Substitutions in a minibinder against a PC4 domain-containing protein

The target is a PC4 domain-containing protein from Nephilidae.

Target sequence: MIHLGGLIFISVNTFQKQTRVHIRLYVKDDRGILHPTKDGVSMKPEVRSAFHSQLSGFRPYEKFESAFIVKKDICLFNLSDKDNECMSIQRLFQRKDSSFQFVPERVRLNGENLGKLRDSFELVF

Starting binder sequence: DLLAVVRQGHREDIEAQRVRNKAYYDREIKANGSRAEIARLRREHREDAEDLARRQAGFRIREVEQ

Predicted structure:
């Protein structure tokens, strides 16, 4: 589990031969123990790789905002928020009627988180 | 339509920021008594609103299919 700053972590787990990469906000309890919050996303490794290839061209705090849709599974919002946040990551899912909807949970990253995320690719796979 | 869903999500985020900005400036103006400080806060609020309008108008979507 790799710390991206601000208690946001990237981690990999494998369950029943299904590997998933997680980017998630944690909180500390009174004893300093970390607990995951609902603010996070999980993705397949191939989605993580496609996501990473977009990070090299990403420029934080640009004047205009944009979205990158990765394999119809993950949406990356390039934010120009005056606060510290520059990216929001949120999962999409397709309903049985073929329409799409956002999963409500999302994670927001600042420039420090994003830089560490770029650096973590080789450590995750 | 996938693009429409993404555009709606962005519109909702912009509107949420607009609401947060208004709440912030209403609170700051209520807390300040000076005419000069209130004028500054109203100007900053207008500038933030213009920035949100530019961010919304310039929004673009790219699809990655690798």
């Amino acid at each position: 589990m790799i710390h991206l700053g601000g208690l946001i972590f990237i981690s990999v787990n494998t369950f029943q031969k299904q590997t998933r990469v997680h980017i998630r906000l944690y909180v500390k309890d009174d004893r300093g123990i970390l607990h995951p919050t609902k603010d996070g996303v999980s993705m397949k490794p191939e989605v993580r790789s496609a996501f990473h290839s977009q990070l090299s061209g990403f420029r934080p705090y640009e004047k205009f905002e944009s979205a990158f849709i990765v394999k119809k599974d993950i949406c990356l919002f390039n934010l120009s928020d005056k606060d510290n946040e520059c990216m929001s990551i949120q999962r999409l899912f397709q309903r049985k009627d073929s329409s799409f909807q956002f999963v409500p949970e999302r994670v927001r990253l600042n420039g420090e988180n994003l830089g560490k995320l770029r650096d973590s690719f080789e450590l995750v796979f | 339509d996938l693009l429409a869903v993404v555009r709606q999500g962005h519109r909702e985020d912009i509107e949420a920021q607009r609401v947060r900005n208004k709440a912030y400036y209403d609170r700051e103006i209520k807390a300040n008594g000076s005419r000069a400080e209130i004028a500054r806060l109203r100007r900053e609020h207008r500038e933030d609103a213009e920035d949100l309008a530019r961010r919304q108008a310039g929004f673009r979507i790219r699809e990655v299919e690798q």

All structures and binding outcomes here are computed predictions, untested by experiment.

Is it true that changing the binder's Phe59 to Trp would leave binding unaffected? No, predicted binding drops sharply. Phe59 sits in a loop against target Glu65, Ser66, Ala67 and Phe77. With Trp, the binder cannot be placed reliably, suggesting that the larger ring does not fit. The starting design remains the running best.

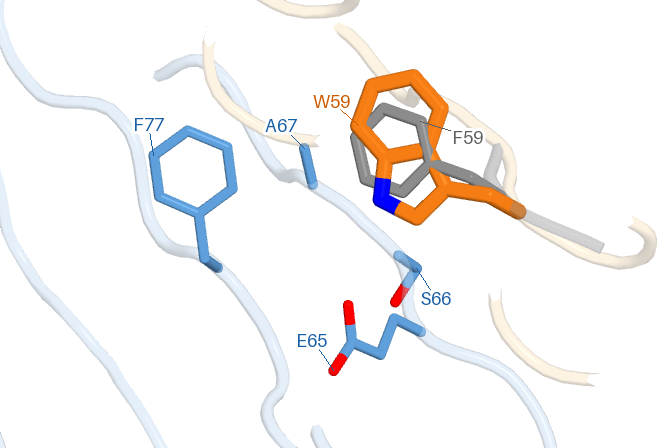
Phe59 to Trp, with the old side chain gray, the new one orange, and target Glu65, Ser66, Ala67 and Phe77 blue. Throughout, dashed lines are the polar contacts of just the one model drawn; the text follows the consensus of the predictions, so the two can differ.

Does Arg62 to Phe raise binding? It does, in the prediction. This strand position keeps its backbone hydrogen bonds to target Ala67 and Ile69, and now lies against Ser66 as well as Phe68. An aromatic ring probably suits the target's Phe68 better than a flexible, charged chain. This design becomes the running best.

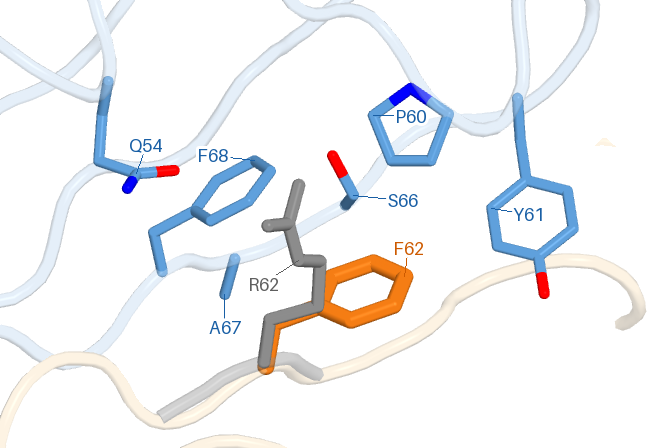
Arg62 to Phe, near target Ser66, Ala67 and Phe68.

Does Gln17 to Arg compromise recognition of the target? No, predicted recognition improves greatly. Gln17, in the first helix, has no steady partner, whereas the longer, positive Arg forms a salt bridge with target Glu65. Binder Asp13 and Arg20 also gain bridges to target Arg108 and Asp81, respectively. Arg17 joins Phe62 in the running best.

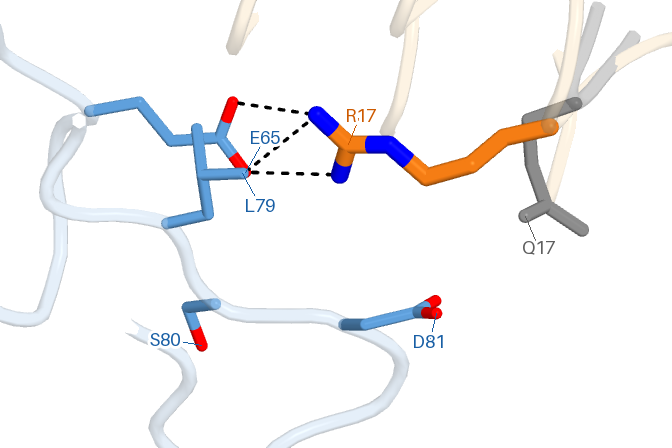
Gln17 to Arg, near target Glu65, Ser80 and Asp81.

Is binding gained or reduced with Val6 to Ile, His10 to Phe, Arg18 to Leu and Gly58 to Arg? Predicted binding is much reduced. Ile6 keeps the same partners, Leu18 has none, and Arg58 only grazes the target. Phe10 rests on target Glu65 and Leu79 but cannot make histidine's hydrogen bond to Glu65, a plausible cost that this combination cannot isolate.

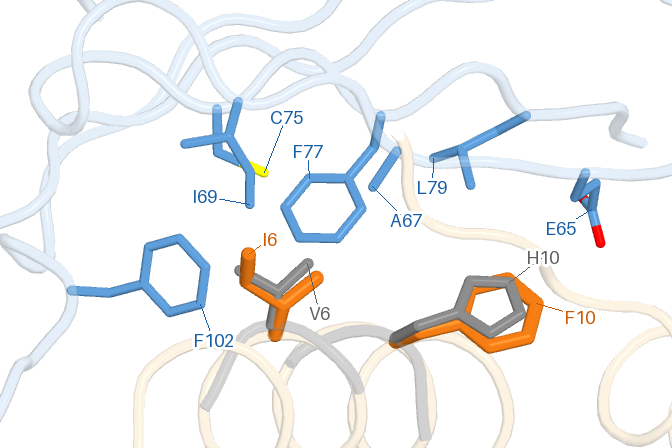
Val6 to Ile and His10 to Phe, near target Glu65, Ile69, Phe77 and Leu79.

Does Leu2 to Ile make this binder stickier? No, it is predicted to be about equally sticky. At the start of the first helix, these similarly sized hydrophobic residues both meet target Ile69, Lys72, Leu92 and Phe100. The running best keeps Leu2.

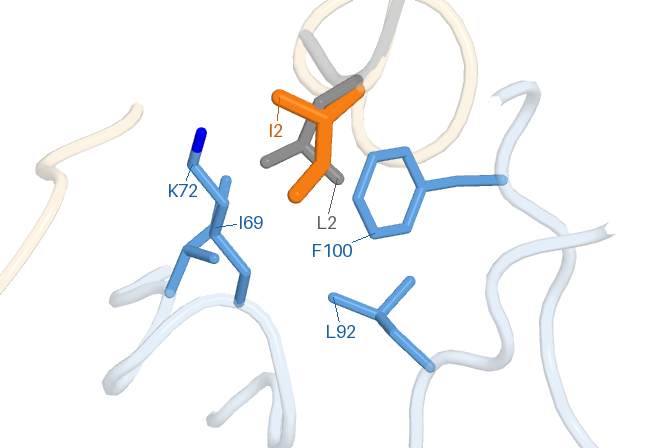
Leu2 to Ile, near target Ile69, Lys72, Leu92 and Phe100.

Before they go on an order sheet, do Leu2 to Ile, His10 to Lys, Phe62 to Arg and Gln66 to Ala hurt binding? Yes, modelled binding suffers badly. Lys10 trades a hydrogen bond for a salt bridge with target Glu65, while binder Asp13 ends up near that same negative charge. Arg62 undoes an earlier gain and loses contact with target Ser66. Both may contribute, since Ile2 keeps its partners and Ala66 loses only a faint contact.

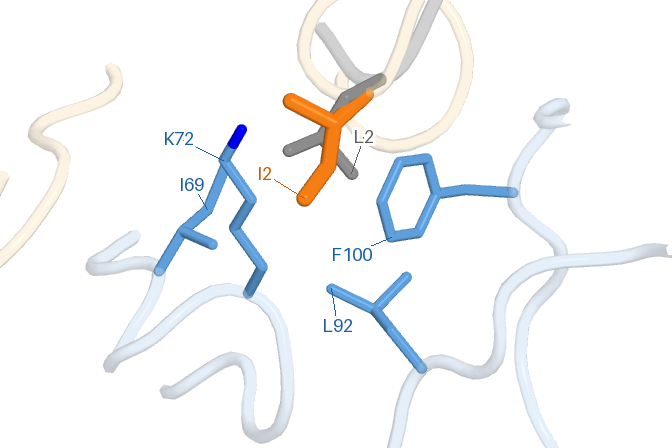
Leu2 to Ile, one of this design's substitutions, beside target Ile69, Lys72, Leu92 and Phe100.

Is it true that Asp13 to Glu, Gly58 to Arg, Ile61 to Leu and Phe62 to Met would leave binding unaffected? No, predicted binding drops. Glu13, Arg58 and Leu61 add packing against target Leu79, Phe64 and Ala67, respectively. However, Met62 no longer reaches target Ser66, and binder Arg55 loses its salt bridge to target Glu65. These losses may outweigh the additions.

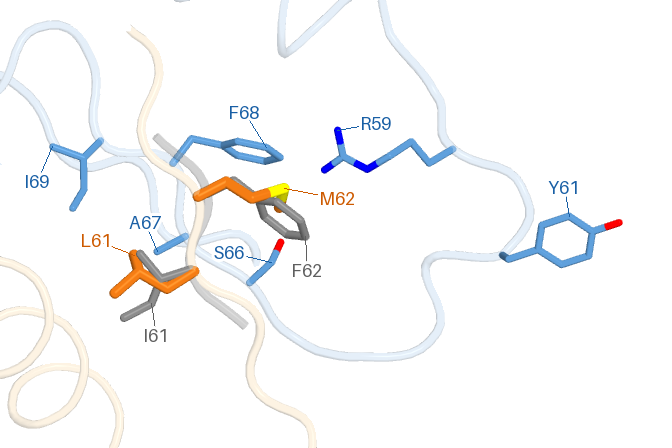
Phe62 to Met and Ile61 to Leu, near target Ser66, Ala67, Phe68 and Ile69.

Does Phe59 to His raise binding? It doesn't; it lowers predicted binding. His still meets target Glu65 and Ser66 but gives up Ala67 and Phe77. A smaller, more polar ring seems a poorer match for those hydrophobic residues.

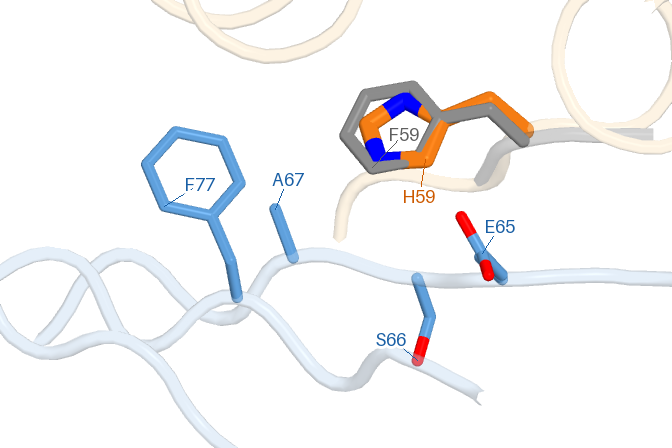
Phe59 to His, near target Glu65, Ser66, Ala67 and Phe77.

Does Asp48 to Glu compromise recognition? No, predicted recognition is essentially unaffected. Asp48, in the second helix, forms a salt bridge with target Lys82, which the longer Glu merely brushes. That bridge apparently contributes little. The running best keeps Asp48.

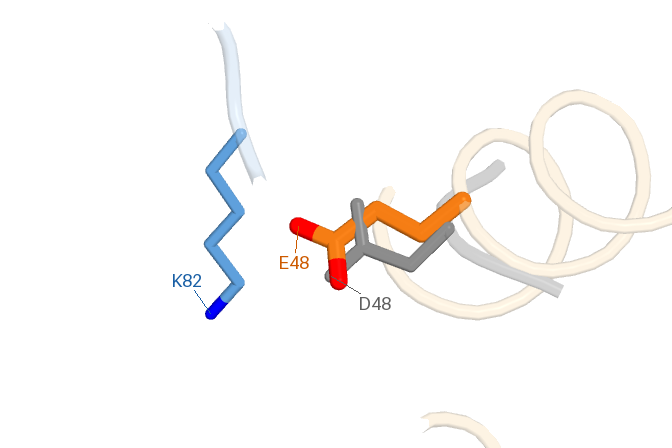
Asp48 to Glu, beside target Lys82.

Is binding gained or reduced with His10 to Arg? Computed binding is sharply reduced. Arg replaces the hydrogen bond to target Glu65 with packing and a salt bridge. Those contacts look favorable and do not explain the loss.

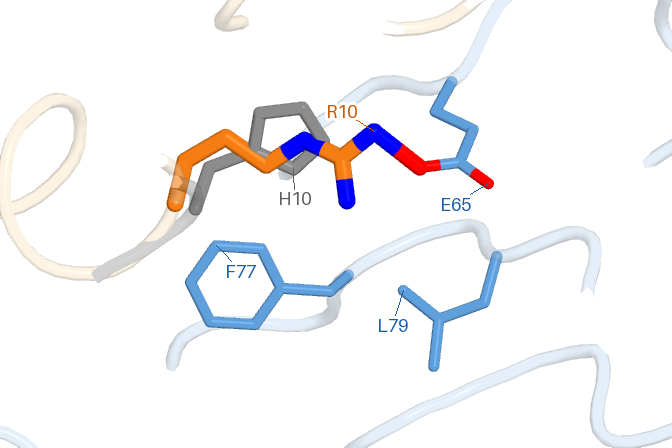
His10 to Arg, near target Glu65, Phe77 and Leu79.

Do Asp48 to Trp, Gly58 to Lys, Ile61 to Asn and Val64 to Trp make the binder stickier? No, it is predicted to be far less sticky. Polar Asn61 gives up packing on target Ile69. Trp64 loses the backbone hydrogen bond to that residue, along with contacts to target Phe68 and Val70. Trp48 and Lys58 find new packing, but probably too little to offset a loosened strand.

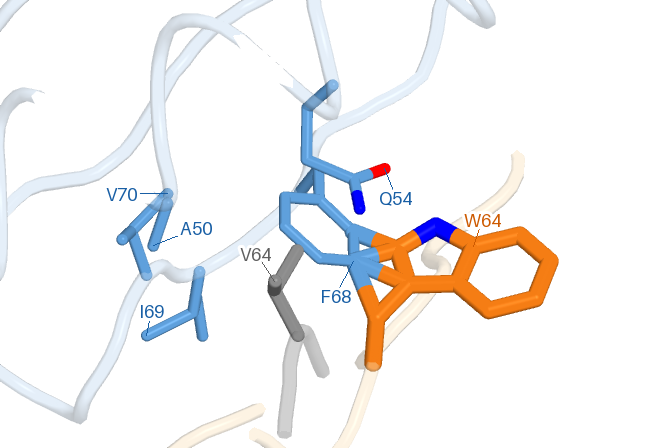
Val64 to Trp, near target Gln54, Phe68, Ile69 and Val70.

Would ordering a binder with Leu2 to Phe, Asn21 to Glu, Asp48 to Glu and Arg60 to Lys cost any binding? Yes, predicted binding suffers. Phe2 loses contact with target Leu92, and Glu21 puts a negative charge beside target Asp81. Either could be responsible, whereas Glu48 is neutral alone and Lys60 keeps its backbone bonds.

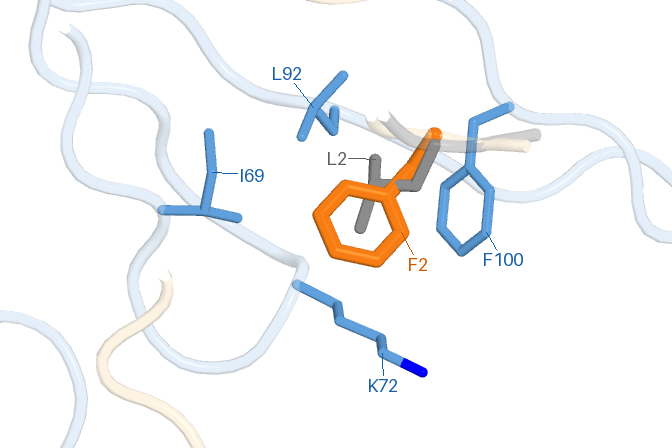
Leu2 to Phe, near target Ile69, Lys72, Leu92 and Phe100.

Is it true that Arg60 to Lys alone would leave binding unaffected? Yes, predicted binding hardly moves. This strand residue holds target Glu65 and Ala67 through backbone hydrogen bonds, which Lys also supplies. The running best keeps Arg60.

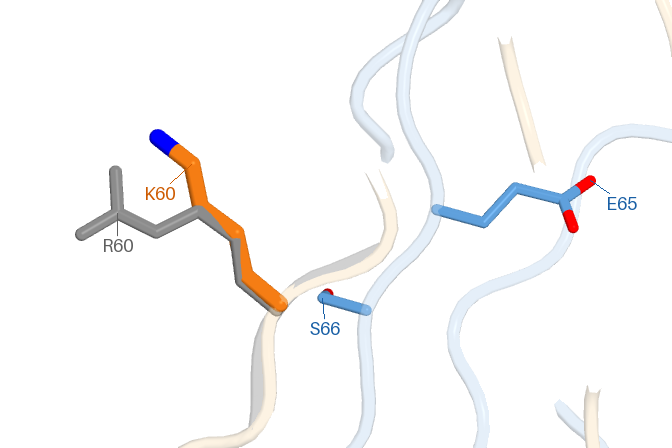
Arg60 to Lys, near target Glu65 and Ser66.

Do Leu2 to Ile, Leu3 to Tyr, Asp13 to Phe and Arg55 to Lys raise binding? They do, in the prediction. Phe13 exchanges a salt bridge with target Arg108 for packing on target Phe77, Leu79 and Ser88. Ile2 keeps its partners, Tyr3 has no steady one, and Lys55 loses the salt bridge to target Glu65 while still bonding to the backbone of target Ser80. Covering a largely hydrophobic patch with Phe13 is a plausible explanation, but no design isolates it. All four substitutions enter the running best.

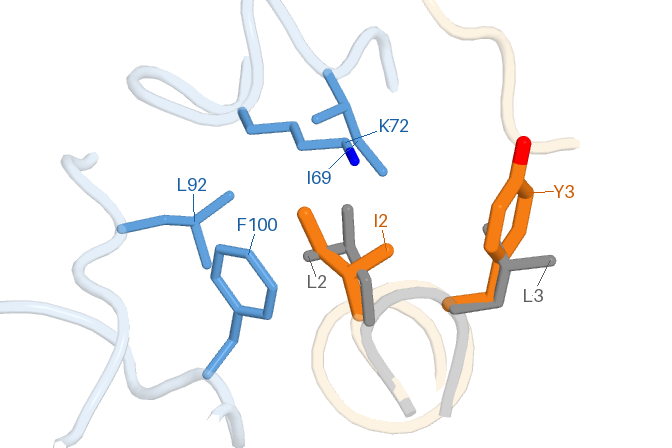
Leu2 to Ile and Leu3 to Tyr, near target Ile69, Lys72, Leu92 and Phe100.

Does Arg60 to Asn compromise recognition? No, modelled recognition is about the same. The backbone bonds to target Glu65 and Ala67 survive with a shorter, uncharged side chain, suggesting that the backbone does the work here. Arg60 again stays.

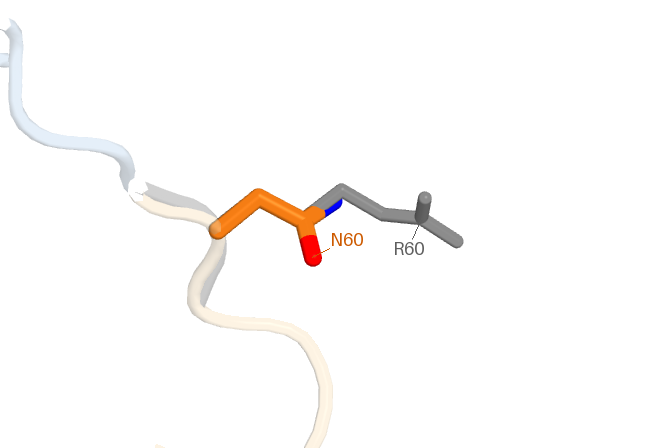
Arg60 to Asn, with no target residue close enough to be drawn.

Is binding gained or reduced with Phe59 to Gly? Predicted binding is greatly reduced. Without a side chain, position 59 loses all steady contact. Binder His10 and Arg17 also lose their bonds to target Glu65, and binder Val6 leaves target Phe77, so the ring may help seat the first helix.

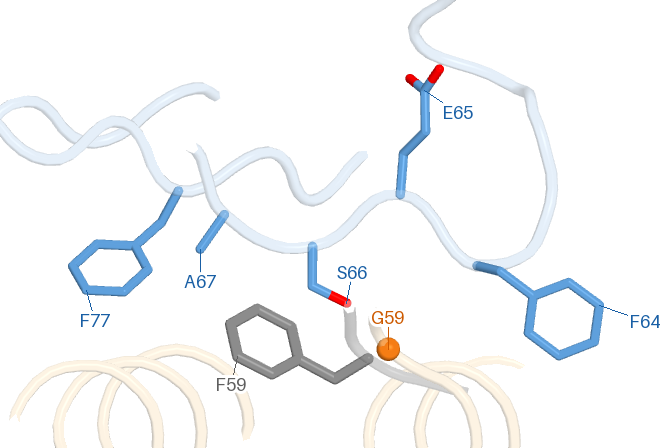
Phe59 to Gly, near target Glu65, Ser66, Ala67 and Phe77.

Do Phe13 to Leu, Arg20 to Lys, Tyr25 to His and Phe59 to Asp make the binder stickier? No, it is expected to be far less sticky. Leu13 loses target Ser88, Lys20 drops the bridge to target Asp81, and His25 loses a marginal contact. Asp59 only skims target Ser66, and binder His10 and Arg17 again lose their bonds to target Glu65. Losing Phe59 probably contributes, given the single substitutions there.

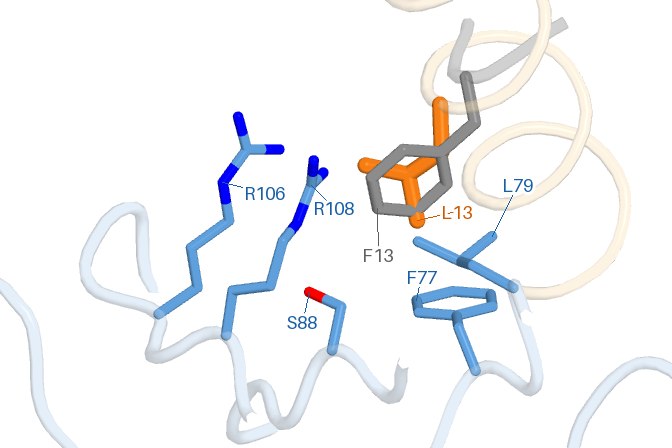
Phe13 to Leu, near target Phe77, Leu79 and Ser88.

Before Val64 to Asp goes on an order sheet, does it hurt binding? No, it is predicted to be essentially neutral. Asp loses packing on target Ala50 and Gln54, but keeps the backbone bond to target Ile69 and gains a salt bridge with target Lys71. Binder Glu63 also pairs with target Lys72. The changes seem to balance, and Val64 stays.

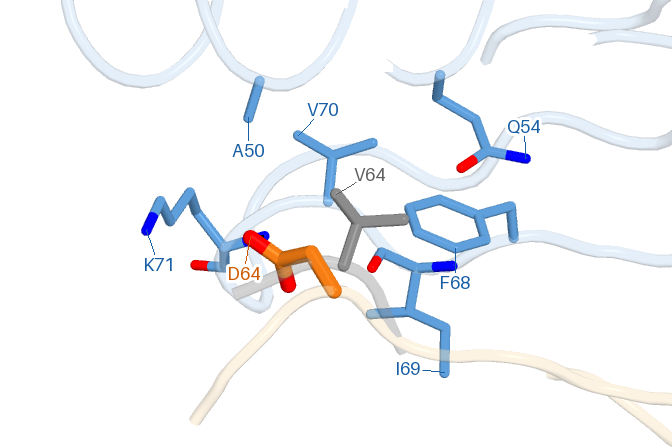
Val64 to Asp, near target Phe68, Ile69, Val70 and Lys71.

The overall best design carries Leu2 to Ile, Leu3 to Tyr, Asp13 to Phe, Gln17 to Arg, Arg55 to Lys and Arg62 to Phe. Its interface is confidently modelled, and its predicted binding is far better than the starting design's.

Final binder sequence: DIYAVVRQGHREFIEARRVRNKAYYDREIKANGSRAEIARLRREHREDAEDLARKQAGFRIFEVEQ

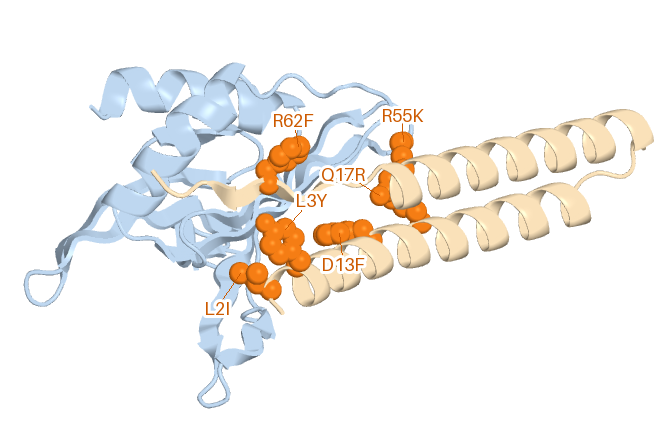
The final complex, with the target pale blue, the binder pale orange, and side chains that differ from the start as orange spheres.

Against this target, the predictions favor a binder strand whose positions 60, 62 and 64 pair with the target's backbone from Glu65 to Lys71. Binder position 60 accepts Arg, Lys or Asn, position 62 does best with Phe, and position 64 takes Val or Asp. Just before the strand, Phe59 outperforms larger, smaller and more polar replacements.

Along the binder's first helix, the favored design has aliphatic residues at 2, 5 and 6, and Phe13 over target Phe77 and Leu79. Binder His10 and Arg17 engage target Glu65, while binder Arg20 pairs with target Asp81. The predictions argue against replacing Phe59 or His10, even for an extra salt bridge. Less certainly, since these substitutions come in groups, they discourage a negative charge near target Asp81, a polar residue at binder position 61, and bulky rings at binder positions 2 and 64.